The binder covered a mixed surface on a bacterial DUF6429 domain-containing protein: a loop bearing a phenylalanine, neighboring strands and loops, and parts of two helices.

Target sequence: MRCDEDKVNDAVLALLMLTAHEEGEFAARAWKGHDWDVLNRLHEKGFIGDPVSKAKSVLLTPAGLAKGRKLFEELFAKPS

The binder was a 121-residue nanobody with this starting sequence: QVQLQESGGGLVQPGGSLRLSCAASGFPVSSYYMSWVRQAPGEGREWVSSITPGDGRTWYADSVKGRFTIARDNVKNTLYLLMDSLKSDDTAVYYCAKLEIDEYGNFRFYWGQGTQVTVSS

Predicted structure:
């Protein structure tokens, strides 16, 4: 299946917000329940910490958390 | 021992420019996710910009995009924030921050002492 990788990356980054936990002021953790190729691309772009680890979660970096929140708002938030 | 020392702040008029420096010791700045964060009086801290380890890709908060540039000098082991087109809203103490992550994914920020930037007419 061929897909627009940038759109897939954006969708997954936004979906990581649903399981964001242990939130600090500028970083959080989120569960790894997504395709490995997408997680690797998000890591290469600096949005998440290295997904290759024994932990069940990944770090959302300051840039990843900021972009993920914006994308979640754009894609999934209900209009107030 | 990890140490971060910010400098270069000051008083500037709206539209002005400043360059902040963060001299690091105890670790190479190129090996860590480095950030600038600011805090205005009576407010929480706001993320401003980051640069990735290794390849040095850069990211900016929407409030500063197009006006601020993060950079590093790996020889001097120093992180910079180049600020142009300054506005009164940019008045804050600016902190250099180092992100550390342990093997379990827990994270911790190390901060400098901060440098004051004041933008006023």
């Amino acid at each position: 299946m061929r897909c627009d990788e940038d759109k897939v990356n954006d969708a997954v980054l936004a979906l990581l917000m649903l399981t964001a936990h242990e939130e600090g002021e500028f970083a959080a953790r989120a569960w790894k329940g997504h395709d490995w190729d997408v997680l690797n691309r998000l890591h290469e772009k600096g949005f998440i910490g290295d997904p290759v680890s024994k932990a069940k979660s990944v770090l959302l970096t300051p840039a990843g958390l900021a972009k993920g929140r914006k994308l979640f708002e754009e894609l999934f938030a209900k209009p107030s | 021992q990890v140490q971060l020392q910010e400098s270069g702040g000051g008083l500037v008029q709206p539209g002005g420019s400043l360059r902040l420096s963060c001299a690091a010791s105890g670790f190479p700045v190129s090996s860590y996710y480095m950030s600038w964060v600011r805090q205005a009086p009576g407010e929480g801290r706001e993320w401003v910009s980051s640069i990735t380890p290794g390849d040095g890709r850069t990211w900016y908060a929407d409030s500063v995009k197009g006006r601020f540039t993060i950079a590093r000098d790996n020889v001097k082991n120093t992180l910079y924030l180049l600020m142009d087109s300054l506005k009164s809203d940019d008045t804050a103490v600016y902190y250099c921050a180092k992100l550390e992550i342990d093997e379990y994914g827990n994270f911790r920020f190390y901060w400098g002492q901060g440098t004051q930037v004041t933008v006023s007419s």

Positions are numbered sequentially along each chain, not by an antibody scheme. Every structure here was modeled, and every statement about binding is a prediction drawn from those models, not a measurement.

In the starting design, framework residues V37, R45, W47 and W111 gathered around target F26. CDR1 and CDR2 met the helices, while CDR3 lay across target R29 and L59. Each mutant was built on and compared with the template, the best design up to that point.

## Position 35

Changing S to R at position 35, in CDR1, was predicted to diminish binding sharply. The serine had only grazed target P62, and the arginine mutant could not be placed reliably on the target. A long, positive side chain may have been hard to accommodate there.

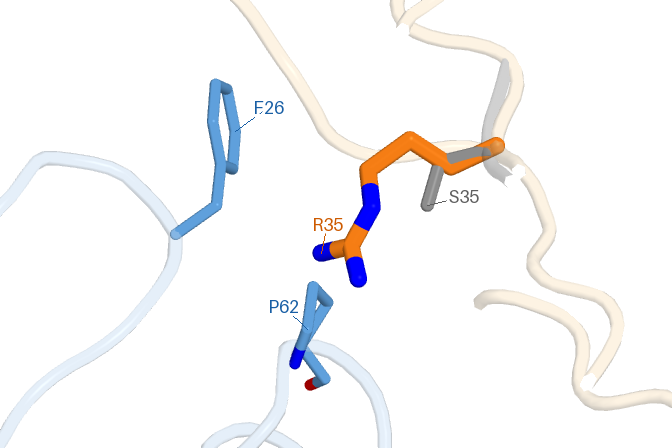
S to R at position 35, laid onto the template's pose, with the old side chain gray, the new one orange, and target F26 and P62 blue. Only one of the repeated predictions is pictured each time, with dashes for its possible hydrogen bonds; the description keeps to bonds found in a majority of the models.

## Positions 50 and 57

Two CDR2 substitutions, S to Q at position 50 and R to K at position 57, left predicted binding about level and were not kept. Where the serine had brushed target P62, the glutamine hydrogen-bonded to the backbone of target G46 and A63. The lysine lost the arginine's bond to the backbone of target E44, and some framework contacts with target E25 and A66 disappeared. Gains and losses may have canceled.

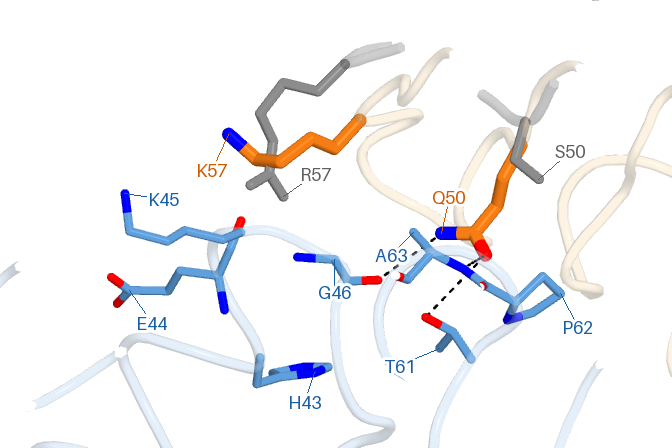
S to Q at position 50 and R to K at position 57, beside target E44, K45, G46, P62 and A63.

## Position 105

With G to Q at position 105, in CDR3, the mutant came out far ahead in the prediction. Glycine had offered only a backbone hydrogen bond to target R29. Glutamine bonded to the backbone of target D50 and L59 and rested against A55 and V58, suggesting that it filled unused space while its amide found polar partners. This mutant became the template.

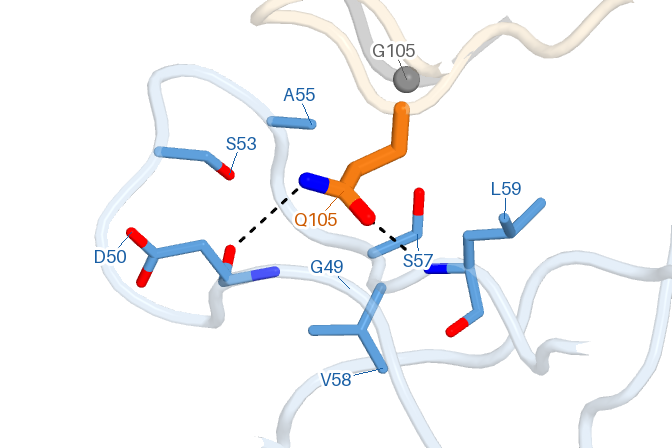
G to Q at position 105, among target D50, A55, V58 and L59.

## Position 35 again

Substituting S to E at position 35 was expected to help, and it was carried forward. The glutamate turned a glancing contact with target P62 into real packing. Nearby, binder Y33 traded contacts with target T61, P62 and A63 for a hydrogen bond to the backbone of target I48. Given the arginine result, added length alone seemed insufficient; shape or charge probably mattered too.

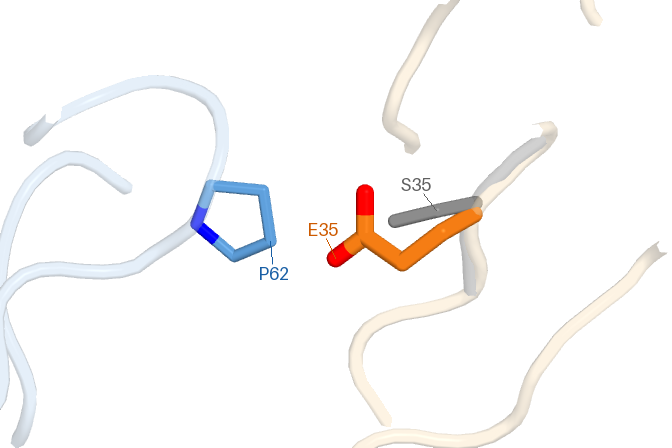
S to E at position 35, next to target P62.

## Position 103

The prediction hardly moved with E to R at position 103, so the template stood. Both side chains merely skimmed the target loop around S53 and K54, and binder Y104 lost its packing against that lysine. This CDR3 position was probably too peripheral for a charge reversal to matter.

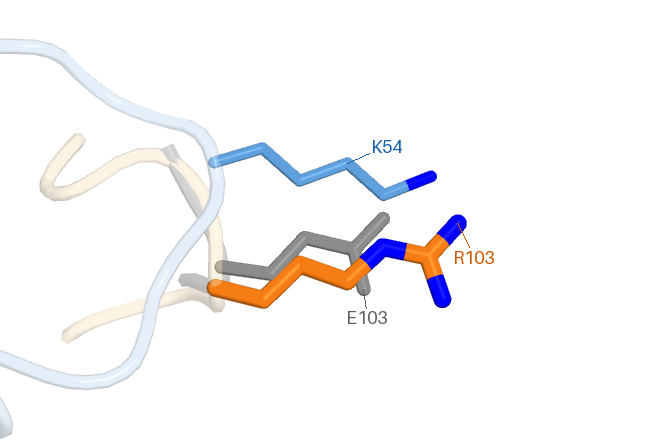
E to R at position 103, near target K54.

## Positions 106 and 107

Combining N to D at position 106 with F to G at position 107 was expected to hurt badly. The aspartate replaced a hydrogen bond to target R29 with a salt bridge, but sat near the similarly charged target E23. The glycine removed a CDR3 ring that had covered target G24, A27 and L59. Losing that cover was a plausible cost, though the two substitutions were not separated.

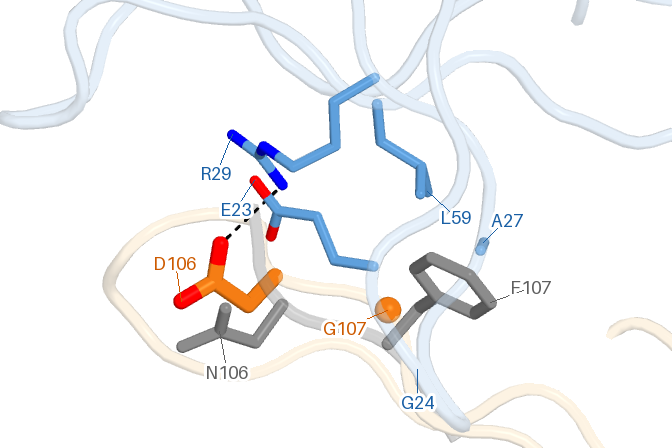
N to D at position 106 and F to G at position 107, with target E23, G24, A27, R29 and L59.

## Position 99

The mutant with L to V at position 99 was predicted to bind much worse. This CDR3 leucine had leaned on target L59, and with valine no dependable binding arrangement emerged. Valine is shorter and branches closer to the backbone, so it may have fallen short of the target or disturbed the loop.

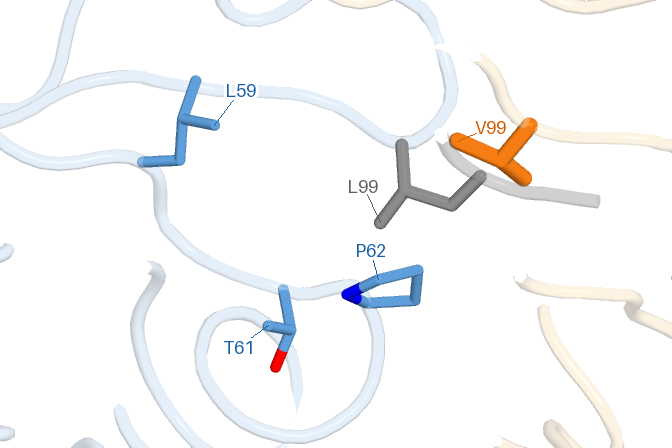
L to V at position 99, with target L59, T61 and P62.

## Position 105 again

Q to F at position 105 put the mutant far behind in the prediction. The glutamine had bonded to the backbone of target D50 and L59, which a phenylalanine side chain cannot do. The modeled complex was too uncertain to show new contacts, but a rigid, nonpolar ring probably suited this polar niche poorly.

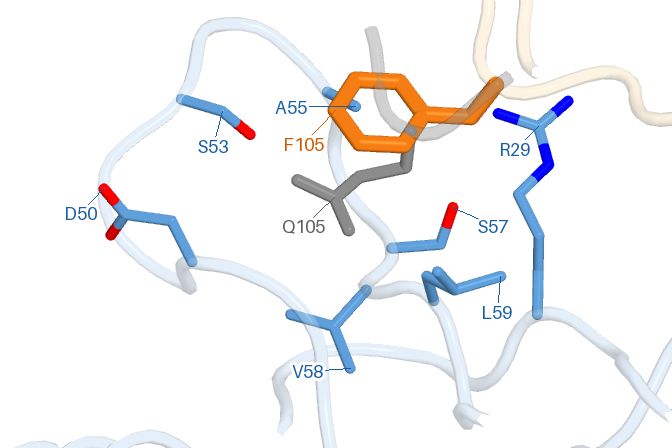
Q to F at position 105, with target D50, S53, A55, V58 and L59.

## Positions 101 and 104

Together, I to T at position 101 and Y to D at position 104 were predicted to diminish binding greatly. The threonine kept the isoleucine's contact with target L59. The aspartate lost the tyrosine's packing against target K54, although its backbone bonded to target R29. Elsewhere in CDR3, L99 shifted from target L59 to P62, and Q105 left target A55. Reduced nonpolar surface may explain the result, but neither substitution could be singled out.

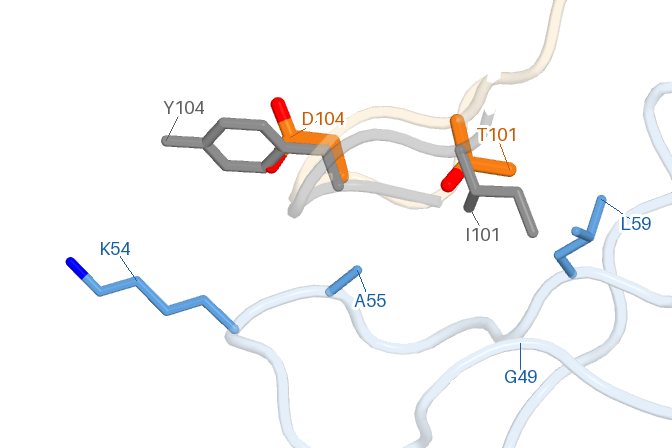
I to T at position 101 and Y to D at position 104, near target K54, A55 and L59.

## Position 33

Y to W at position 33, in CDR1, was expected to hurt considerably. Tryptophan still lay against target G46 and T61 but lacked the tyrosine's hydrogen bond to the backbone of target I48. Binder L99 also came away from target L59, hinting that the larger ring unsettled its surroundings.

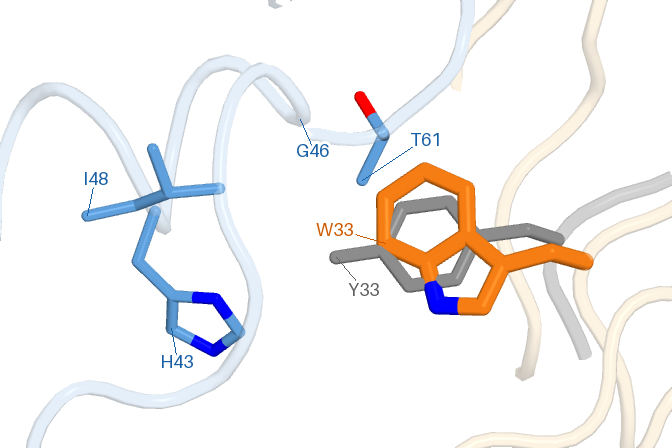
Y to W at position 33, beside target G46, I48 and T61.

## Asparagine at position 105

After Q to N at position 105, the nanobody was predicted to bind far worse. The shorter amide bonded to target S53 and the backbone of S57 instead of the backbone of D50 and L59, while touching target R29, V58 and L59. Binder Y33 and L99 lost packing against target G46 and L59, respectively. The same chemical group apparently could not do the same job with less reach.

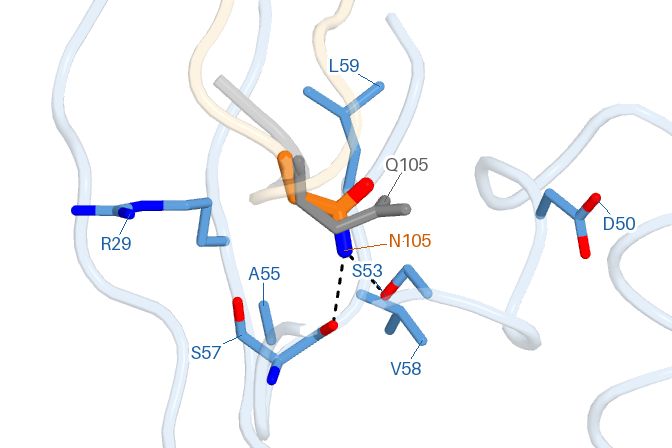
Q to N at position 105, among target R29, D50, S53, S57, V58 and L59.

## Positions 33 and 107

Pairing Y to H at position 33 with F to Y at position 107 was predicted to boost binding, and both entered the template. Histidine retained only the contact with target G46, while the new tyrosine kept target A27 and L59 but not G24. These direct contacts did not explain the gain.

The benefit may have been indirect: the backbones of binder Y104 and Q105 now bonded to target R29, and Q105 also reached target G49. Neither substitution could be credited alone. Since histidine also lacked the bond to target I48, bulk became the likelier explanation for the tryptophan result.

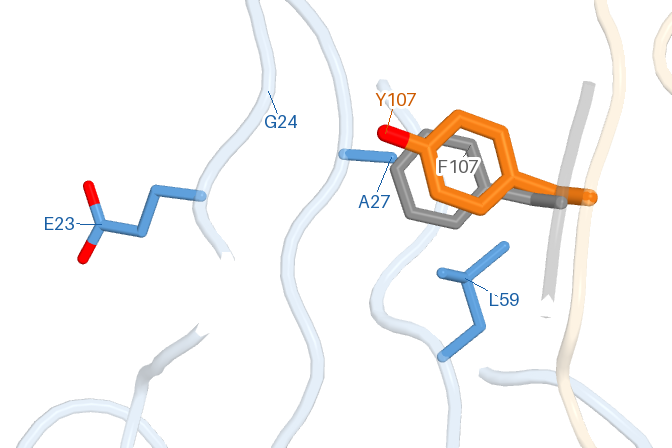
F to Y at position 107, with target E23, G24, A27 and L59.

## Positions 57 and 105

A mutant carrying R to Y at position 57 and Q to G at position 105 came out roughly even in the prediction and was not adopted. Tyrosine settled against target E44 and K45, removing a positive charge from beside that lysine. Glycine gave up all the glutamine's side-chain contacts, keeping only the backbone bond to target R29. Given glutamine's earlier advantage, the tyrosine may have offset a real loss, but it was never tested alone.

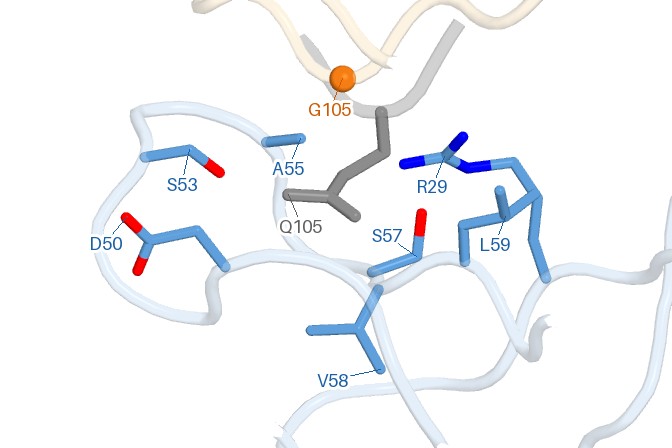
Q to G at position 105, with target R29, D50, S53, A55, V58 and L59.

## Position 50

S to F at position 50 was predicted to diminish binding severely. The serine had scarcely met target P62 and A63, whereas the ring pressed against target K45, G46, F47 and A63. Meanwhile, binder H33 lost target G46 and binder W47 lost target A66. The ring probably made its contacts by displacing its neighbors.

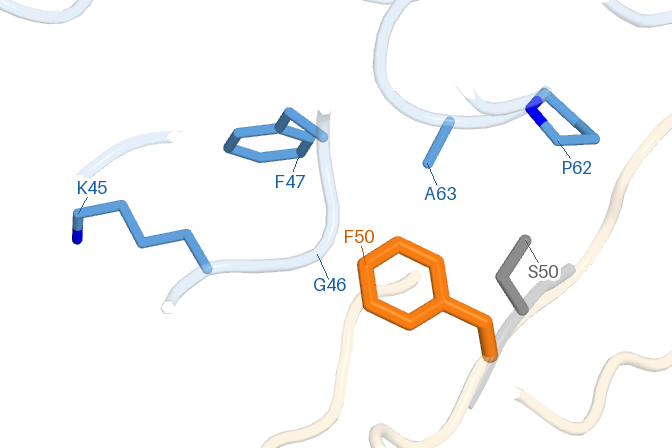
S to F at position 50, against target K45, G46, F47 and A63.

## Positions 50 and 105

With S to Y at position 50 and Q to Y at position 105, the mutant fell far behind in the prediction. No trustworthy pose was available to interpret. The substitutions replaced a small side chain near target A63 and the amide bonded to target D50, S53 and L59. Phenylalanine had fared poorly at each position, so either ring might have been responsible.

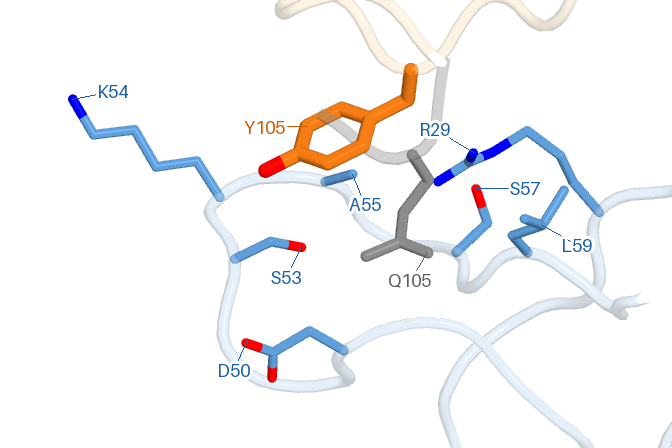
Q to Y at position 105, with target R29, D50, S53, A55 and L59.

## Positions 59 and 109

W to M at position 59, in CDR2, together with F to V at position 109, in CDR3, was expected to hurt greatly, so the template was unchanged. Methionine still rested on target F47 and A63 and added G46, but it lost the tryptophan's hydrogen bond to the backbone of target K45. Where the phenylalanine had lain against target F26 and P62, the smaller valine made no consistent contact. Binder L99 picked up target P62, while binder H33 left target G46 and binder Q105 lost its bond to target S53. Broad aromatic rings probably suited these nonpolar patches better, though the cost could not be assigned to either substitution alone.

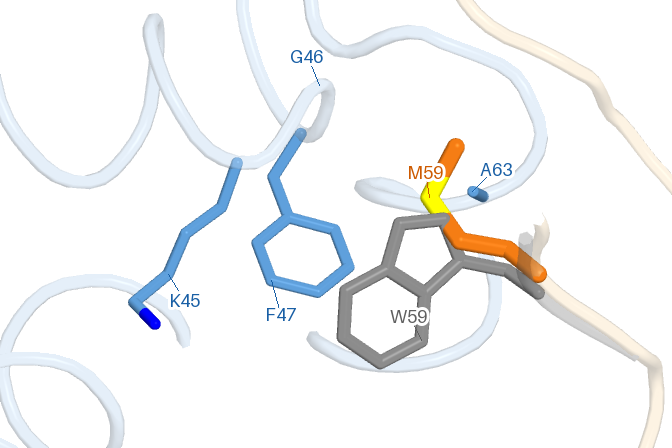
W to M at position 59, with target K45, G46, F47 and A63.

## The final template

The best design overall came from the paired substitutions at positions 33 and 107, and was predicted to bind far better than the start, with a confidently modeled interface. It carried Y to H at position 33, S to E at position 35, G to Q at position 105 and F to Y at position 107.

Final sequence: QVQLQESGGGLVQPGGSLRLSCAASGFPVSSYHMEWVRQAPGEGREWVSSITPGDGRTWYADSVKGRFTIARDNVKNTLYLLMDSLKSDDTAVYYCAKLEIDEYQNYRFYWGQGTQVTVSS

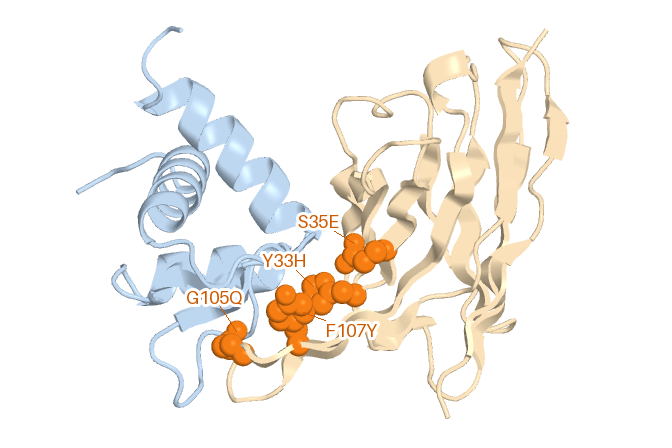
The whole final complex, with the target pale blue, the binder pale orange and the side chains that differ from the start as orange spheres.

## What the predictions favored

The clearest preference was for glutamine at binder position 105, long enough to hydrogen-bond to the backbone of target D50 and L59. Around it, the predictions favored leucine at 99 and, on the evidence of paired substitutions only, isoleucine at 101, tyrosine at 104 against target K54, and an aromatic ring at 107 over target A27 and L59.

Toward the helices, they favored glutamate at 35 against target P62, histidine or tyrosine at 33, and a small or flexible polar residue at 50. Binder W59 and F109, changed only as a pair, appeared worth preserving. The framework cluster around target F26 and the salt bridges from binder R45 and D62 to target E25 and K70 remained in the final model but were never varied. Positions 57 and 103 looked more permissive.

The predictions argued against arginine at 35, tryptophan at 33, aromatic rings at 50 or 105, asparagine at 105, and trimming the large nonpolar side chains of CDR3.